Designing a nanobody against a streptococcal DUF5082 protein

The target is a DUF5082 domain-containing protein from Streptococcus, and the sequence used here may be just one domain of it. The site is a helical surface where aromatic and aliphatic side chains lie among polar and charged ones.

Target sequence: MKSNPQLANFYMEKYQTSIKKGNNLQAQRQELLAKIERLEQANRELDQQIENINSLLSNDFSRLEKVDGSRFRGSVKGRFLEKCTHAKQNLMTYQSKQTSNKGEISSKIKELQDEADSLLRKSSMAFTEADSYYSIALSYS

Starting nanobody: QVQLQESGGGLVQAGGSLRLSCAVSGITVSSAFMYWYRQAPGKQRELVAIILRRGGTYYADSAKGRFTISRDNTKNTVYLQMDNLKPEDTAVYYCNALSGTSEYWGQGTQVTVSS

Modelled complex:
Amino acid sequence: MKSNPQLANFYMEKYQTSIKKGNNLQAQRQELLAKIERLEQANRELDQQIENINSLLSNDFSRLEKVDGSRFRGSVKGRFLEKCTHAKQNLMTYQSKQTSNKGEISSKIKELQDEADSLLRKSSMAFTEADSYYSIALSYS
Amino acid sequence: QVQLQESGGGLVQAGGSLRLSCAVSGITVSSAFMYWYRQAPGKQRELVAIILRRGGTYYADSAKGRFTISRDNTKNTVYLQMDNLKPEDTAVYYCNALSGTSEYWGQGTQVTVSS
């Protein structure tokens, strides 16, 4: 192996360029991962709201609908059941909207995950290039 | 299974030194790109240092001249020597490995620098 300072410097510059490229790609990826984490937290919060509504619908409204001993006289019973039905309908509508919002968030998470995976692959390629240039530079040193 | 286990964190006075270790199993440290990241409360995770497979190193501006990344291939361990520590270095420090397109993280070690 023969020393060649001009070639060593040339490949050291290529090494530095490639490692900066890899670092920039990783920095971009870290920003996407932070966004994904915030979206995942939002989805967990929506899951809790949906589960709370499920509990109300299956436990509280189901018990109200099954209580025969709570039957009132004619028109009072009618108005009570009508209000329970409207409240139940409102909860179901709200739950449906939150389920749709969760779907949109999940779709965005997937999009960002695919982009983050692409950045990871590109950074690995840049670091592999840097590794090769470093080795070549050492061989001329 | 690939595992990364950090150690060596703790409480240290400003101006002091610490050496972090990352013991690695399941992969060979010289076959991966090895990193140290850190994350302070309320901040995004940031790169501190990299050691490439053939030994090239890189440091973030905040670490240059004060921190040194190294490895011991016989112990399959990566180190971060941190000198002249400052309160702004307080963070959880994470070891990270990129082997091919597979990425692995340690659980982190707390470093606290008091004035």

Residues are numbered sequentially along each chain, without an antibody scheme. All structures and changes in binding described here are a computational model's predictions, not laboratory observations.

At the start, the nanobody's CDR1 rests against target Phe127 and Thr128, while CDR2 reaches from target Tyr15 and Ile19 to Asp131. CDR3 meets target Arg29, Leu120 and Ser124, and the framework lies along target Asn23, Gln30 and Ala34. Each design makes one or more swaps in the best nanobody so far, called the parent, and is compared with it.

1. Gly56→Ile puts a branched side chain in CDR2, where the glycine only grazes target Tyr15 and Tyr134. The swap is predicted to be severely damaging, and the parent stays. No reliable bound arrangement emerges. There may be too little room beside the tyrosines, or the loop may need a backbone shape that glycine adopts most easily.

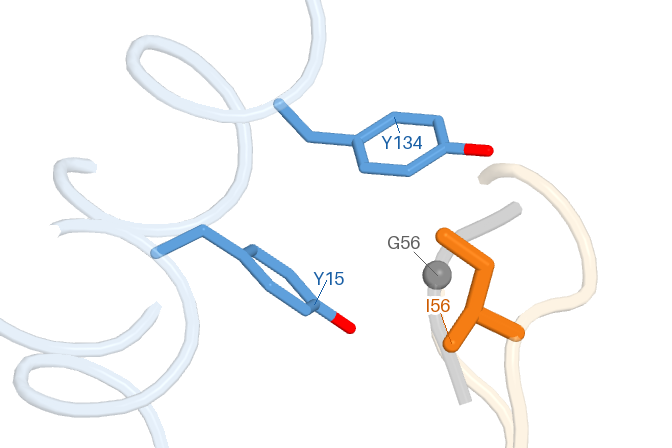
Gly56→Ile beside target Tyr15 and Tyr134, with the old side chain in gray, the new one in orange and target residues in blue. Each close-up shows one of several predicted models, with close polar atoms joined by dashes; the text goes by what most predictions agree on, which may be fewer bonds.

2. This design pairs Gly55→Ile in CDR2 with Thr101→Ile in CDR3. The glycine brushes target Tyr134, and the threonine lightly touches target Leu120 and Arg121. It underperforms the parent by a wide margin in silico and cannot be placed on the target with confidence. Losing a loop glycine could strain CDR2, but the effects of the swaps cannot be separated.

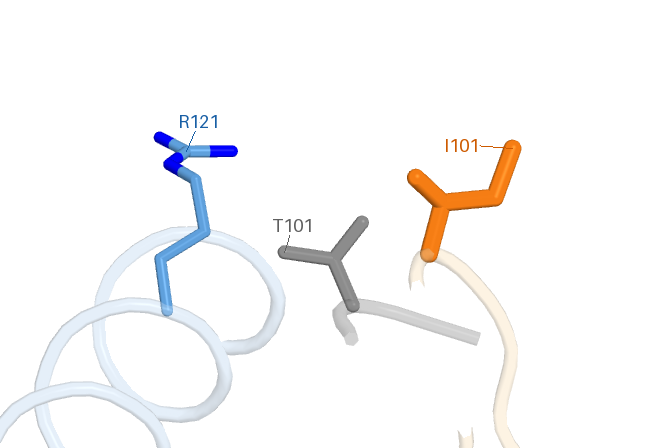
Thr101→Ile near target Arg121, with the variant laid onto the parent's pose.

3. Tyr35→Phe removes the hydroxyl from a CDR1 ring that lies against target Phe127. The predicted effect is negative. The nanobody is modelled in a different pose, with its Phe35 against target Leu39. The hydroxyl may help favor the original arrangement, though the contacts do not show how.

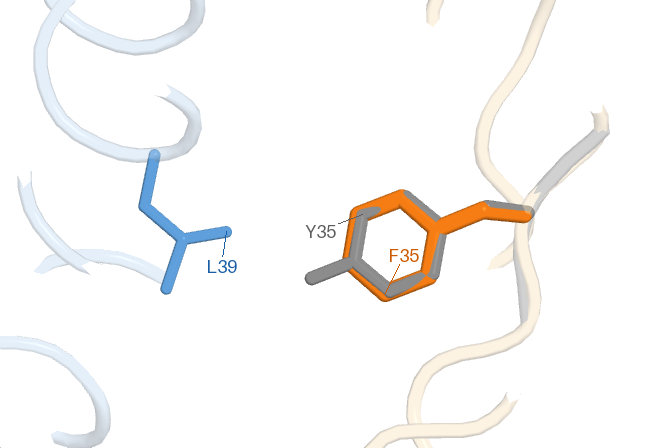
Tyr35→Phe and target Leu39, with the parent laid onto the variant's pose.

4. In CDR3, Glu103→Phe replaces a carboxylate that forms a salt bridge with target Arg29. This swap is predicted to destabilize the complex. The new ring leans on target Gln26 and Leu120, and binder Tyr37 and Arg54 gain hydrogen bonds to target Gln26 and Ser135, respectively. Meanwhile, some packing against target Asn23, Gln30 and Phe127 is lost. The additions probably fail to repay those losses and the missing charge pair.

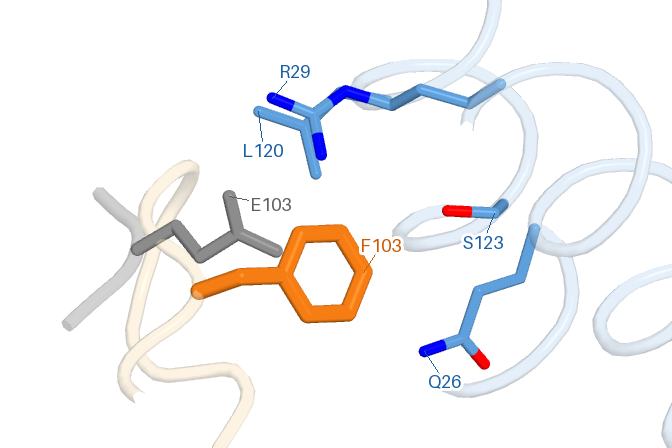
Glu103→Phe among target Gln26, Arg29, Leu120 and Ser123.

5. Gly56→Pro makes the CDR2 backbone rigid where it skims target Tyr15 and Tyr134. In silico, the design underperforms its parent. Proline fits against both tyrosines, but binder Leu52 loses its packing with target Phe127 and Ala130, and binder Phe33 trades target Thr128 for Asp131. Accommodating proline seems to disturb the way neighboring residues sit.

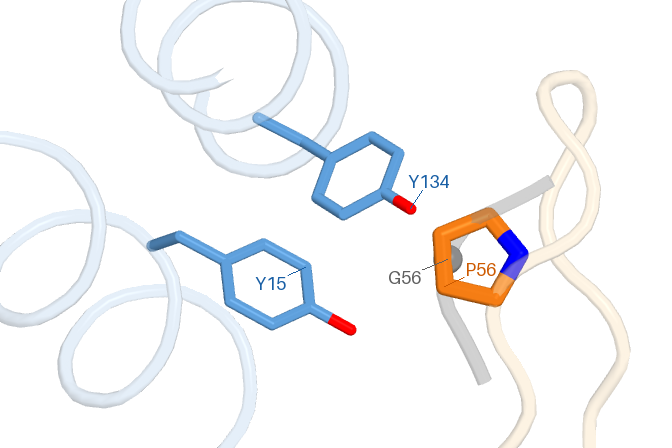
Gly56→Pro with target Tyr15 and Tyr134.

6. Ile50→Val shortens a CDR2 side chain resting on target Phe127, while Leu98→Phe enlarges a CDR3 side chain against target Leu120 and Ser124. Together they are predicted to be damaging. Val50 now meets target Ile19, and Phe98 keeps the leucine's partners. The binder gains contacts with target Lys20 and Ser135, but its Gly100 loses a backbone hydrogen bond to target Ser124, and its Phe33 leaves target Thr128. The larger ring might displace CDR3, although either swap could be responsible.

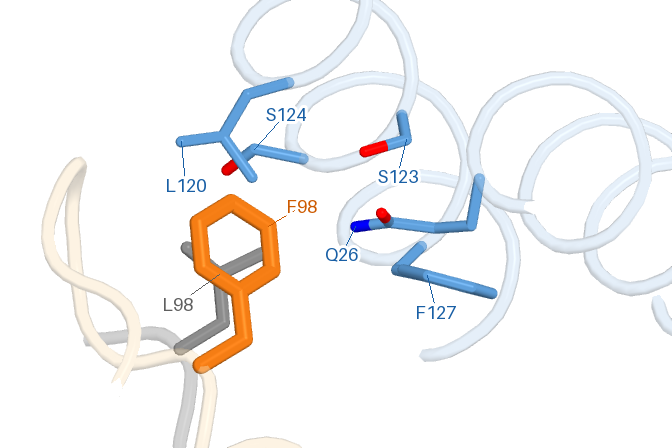
Leu98→Phe among target Gln26, Leu120, Ser123, Ser124 and Phe127.

7. Gly56→Phe introduces an aromatic ring where the glycine makes only glancing contact with target Tyr15 and Tyr134. The predicted effect is strongly negative, and the model finds no convincing pose. Aromatic rings can stack, but only if space and backbone geometry allow, and here they apparently do not.

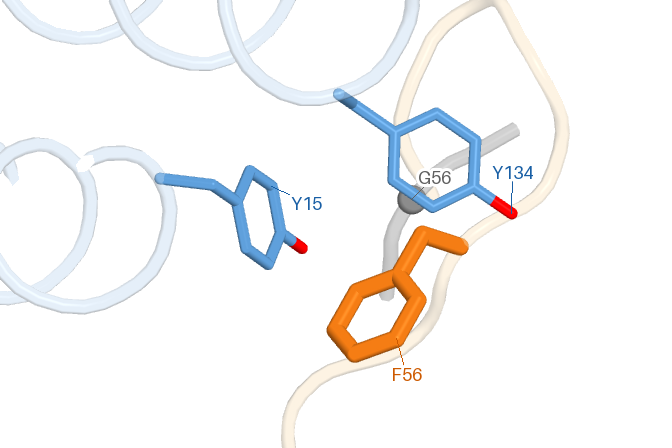
Gly56→Phe next to target Tyr15 and Tyr134.

8. Phe33→Gln replaces a CDR1 ring lying on target Phe127 and Thr128, and Gly56→His adds a ring at the fringe of target Tyr15 and Tyr134. The pair is predicted to destabilize the complex greatly, leaving no dependable pose. Histidine is a plausible cause, given the other swaps at binder position 56, but the glutamine is not tested alone.

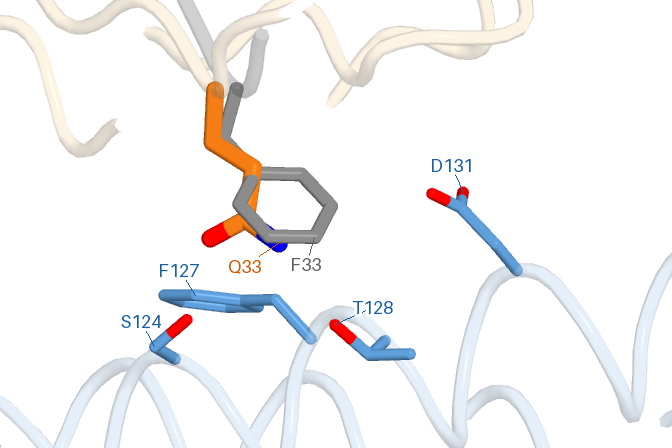
Phe33→Gln with target Ser124, Phe127, Thr128 and Asp131.

9. Phe33→Ser and Tyr35→Ile replace two CDR1 aromatics with smaller residues. Both rings press on target Phe127, and Phe33 also meets target Thr128. The design outperforms the starting nanobody in silico and becomes the parent, carrying both swaps forward. The new side chains only graze target Phe127, but binder Leu98 now settles against it. Binder Arg45 and Arg54 gain hydrogen bonds to target Gln30 and Ser135, respectively, while binder Tyr58 loses its packing with target Asn23. Less bulk in CDR1 may let the surrounding surface seat better, though neither swap can be credited separately.

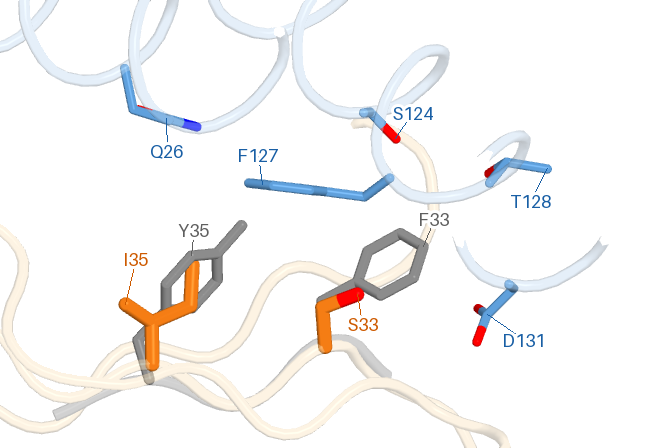
Phe33→Ser and Tyr35→Ile among target Gln26, Ser124, Phe127, Thr128 and Asp131.

10. On the new parent, Gly56→Leu places an aliphatic side chain where the glycine still brushes target Tyr15 and Tyr134. It is predicted to be highly damaging, and no trustworthy pose results. Leucine branches farther from the backbone than isoleucine, yet both fare badly, which suggests that the difficulty goes beyond a particular side-chain shape.

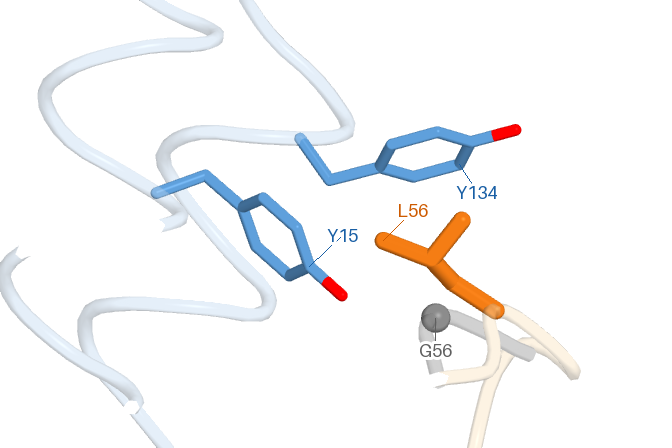
Gly56→Leu beside target Tyr15 and Tyr134.

11. Ile50→Thr puts a smaller, polar residue in place of the CDR2 isoleucine that contacts target Phe127. The swap is predicted to stabilize the complex, and this design becomes the parent. Thr50 forms a hydrogen bond with target Asn23. Binder Tyr58 regains its packing against that asparagine, and binder Ser33 closes on target Phe127, although binder Leu52 and Glu103 lose packing with target Ala130 and Leu120, respectively. Threonine probably suits the position because it keeps isoleucine's branching while offering a hydroxyl to the nearby amide.

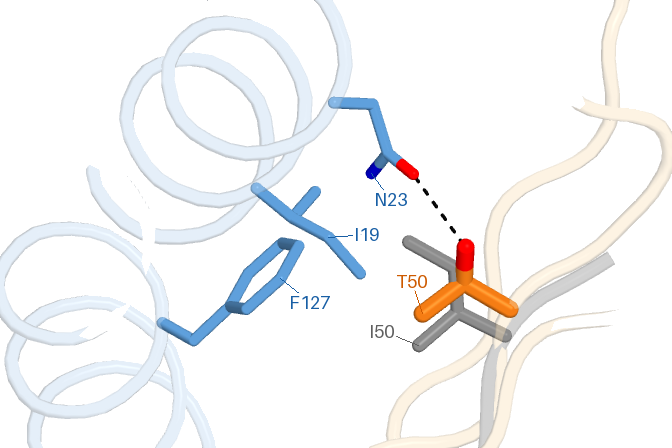
Ile50→Thr with target Ile19, Asn23 and Phe127.

12. Thr57→Pro alters a CDR2 residue whose backbone hydrogen bonds to target Tyr15. The swap is predicted to be tolerated, with essentially no change, so the parent keeps its threonine. Proline retains the backbone bond, which may explain why the threonine side chain is dispensable here.

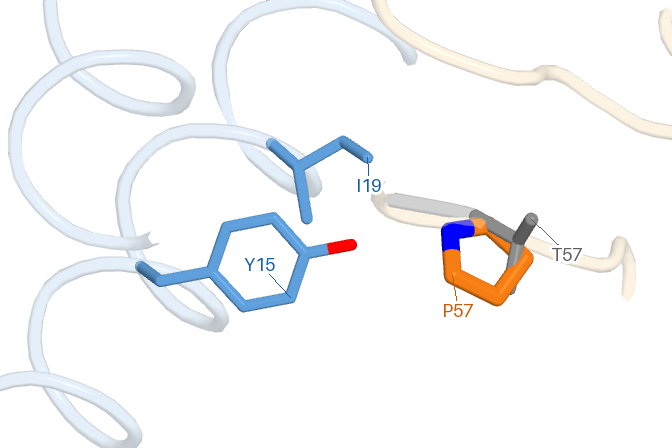
Thr57→Pro near target Tyr15 and Ile19.

13. Ser33→Arg is combined with Thr57→Pro. In the parent, the serine sits against target Phe127, and the threonine's backbone bonds to target Tyr15. The predicted effect is negative. Arg33 looks well connected, touching target Phe127, hydrogen bonding to Thr128 and forming a salt bridge with Asp131. However, binder Arg53 loses its own bond to target Thr128, and Pro57 scarcely reaches target Tyr15. The backbones of binder Gly55 and Gly56 now bond to target Asp131 and Tyr15, respectively. Because the proline alone is tolerated, the arginine is the likelier cause, perhaps competing with binder Arg53 and shifting CDR2.

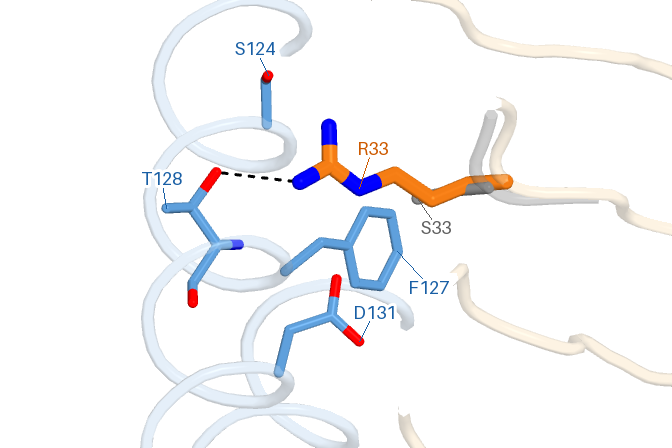
Ser33→Arg among target Ser124, Phe127, Thr128 and Asp131.

14. Thr57→Trp adds bulk where the binder backbone bonds to target Tyr15, and Glu103→Gln neutralizes the salt-bridge partner of target Arg29. This design greatly underperforms in silico, and its placement on the target is uncertain. Crowding by the indole, loss of the charge, or both could account for the result.

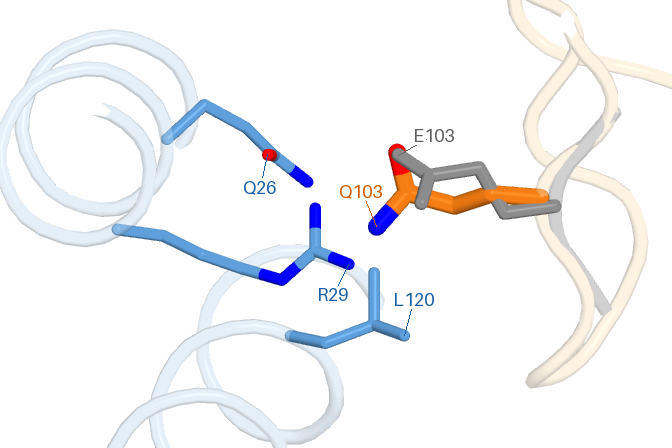
Glu103→Gln with target Gln26, Arg29 and Leu120, with the variant laid onto the parent's pose.

15. Leu98→Ala trims a CDR3 side chain that spans target Leu120 and Phe127. It is predicted to destabilize the complex. Alanine makes no lasting contact with the target, and binder Arg45 loses its hydrogen bond to target Gln30. A methyl group is probably too short to cover this hydrophobic patch.

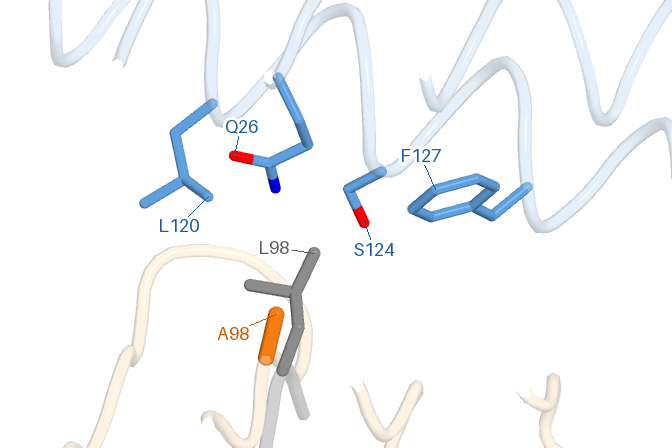
Leu98→Ala with target Gln26, Leu120, Ser124 and Phe127.

16. Gly56→Ser adds a small polar side chain where the glycine lightly touches target Tyr15, Ile19 and Tyr134. The swap is predicted to be damaging. Serine hydrogen bonds to target Tyr15 and nestles against both tyrosines, so the contacts do not explain the loss. A tight space or a backbone preference for glycine would fit this result and the others at this position.

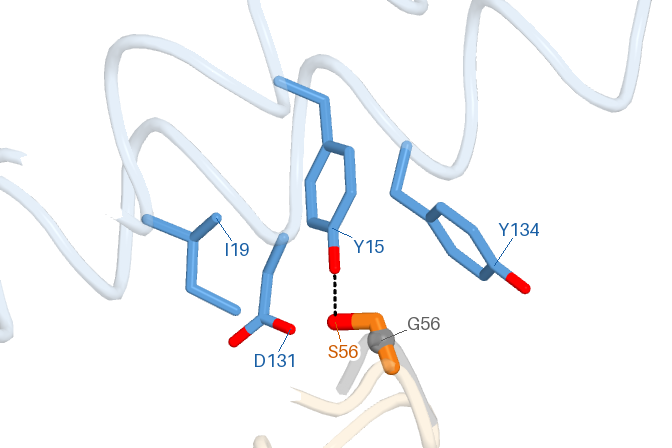
Gly56→Ser among target Tyr15, Ile19, Asp131 and Tyr134.

17. Arg53→Trp replaces a CDR2 residue that hydrogen bonds to target Thr128 and forms a salt bridge with target Asp131. Against the parent, the design underperforms in silico. The indole lies across target Phe127, Thr128 and Asp131, and binder Thr50 gains contact with target Phe127. Binder Arg54 picks up a salt bridge to target Asp131 but gives up its bond to target Ser135. Aromatic packing seems a poor substitute for arginine's polar interactions here.

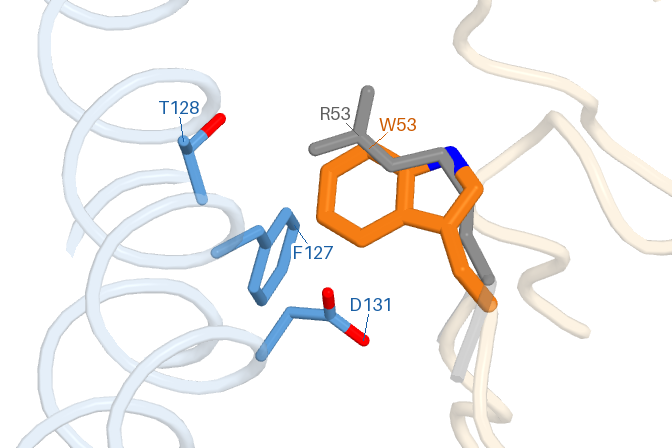
Arg53→Trp with target Phe127, Thr128 and Asp131.

The best design overall is design 11, which carries Phe33→Ser, Tyr35→Ile and Ile50→Thr. It far outperforms the starting nanobody in silico, and its interface is predicted with moderate confidence.

Final nanobody: QVQLQESGGGLVQAGGSLRLSCAVSGITVSSASMIWYRQAPGKQRELVATILRRGGTYYADSAKGRFTISRDNTKNTVYLQMDNLKPEDTAVYYCNALSGTSEYWGQGTQVTVSS

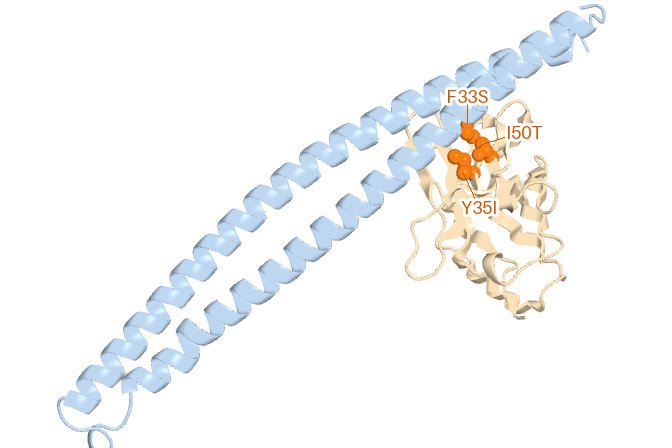
The whole final complex, with the target in pale blue, the binder in pale orange and the side chains that differ from the start as orange spheres.

The predictions favor a binder that surrounds target Phe127 with side chains of modest size. Ser33 and Ile35, taken together, are preferred to the original aromatics, while binder Leu52 and Leu98 supply hydrophobic packing. Position 98 appears to need more reach than alanine offers, and position 50 favors threonine, whose hydroxyl can bond to target Asn23.

Around this center, the predictions favor matched polar partners: a positive binder Arg53 for target Asp131 and Thr128, and a negative binder Glu103 for target Arg29. Binder Arg45 and Arg54 add hydrogen bonds in the model, as do the backbones at positions 57 and 100, and position 57 accepts threonine or proline.

Above all, the predictions favor keeping binder Gly56 beside target Tyr15 and Tyr134, since every replacement tried underperforms. They also argue against exchanging the salt-bridging residues for aromatics, placing arginine at position 33 alongside Pro57, or treating an added contact as an improvement without checking what the rest of the interface loses.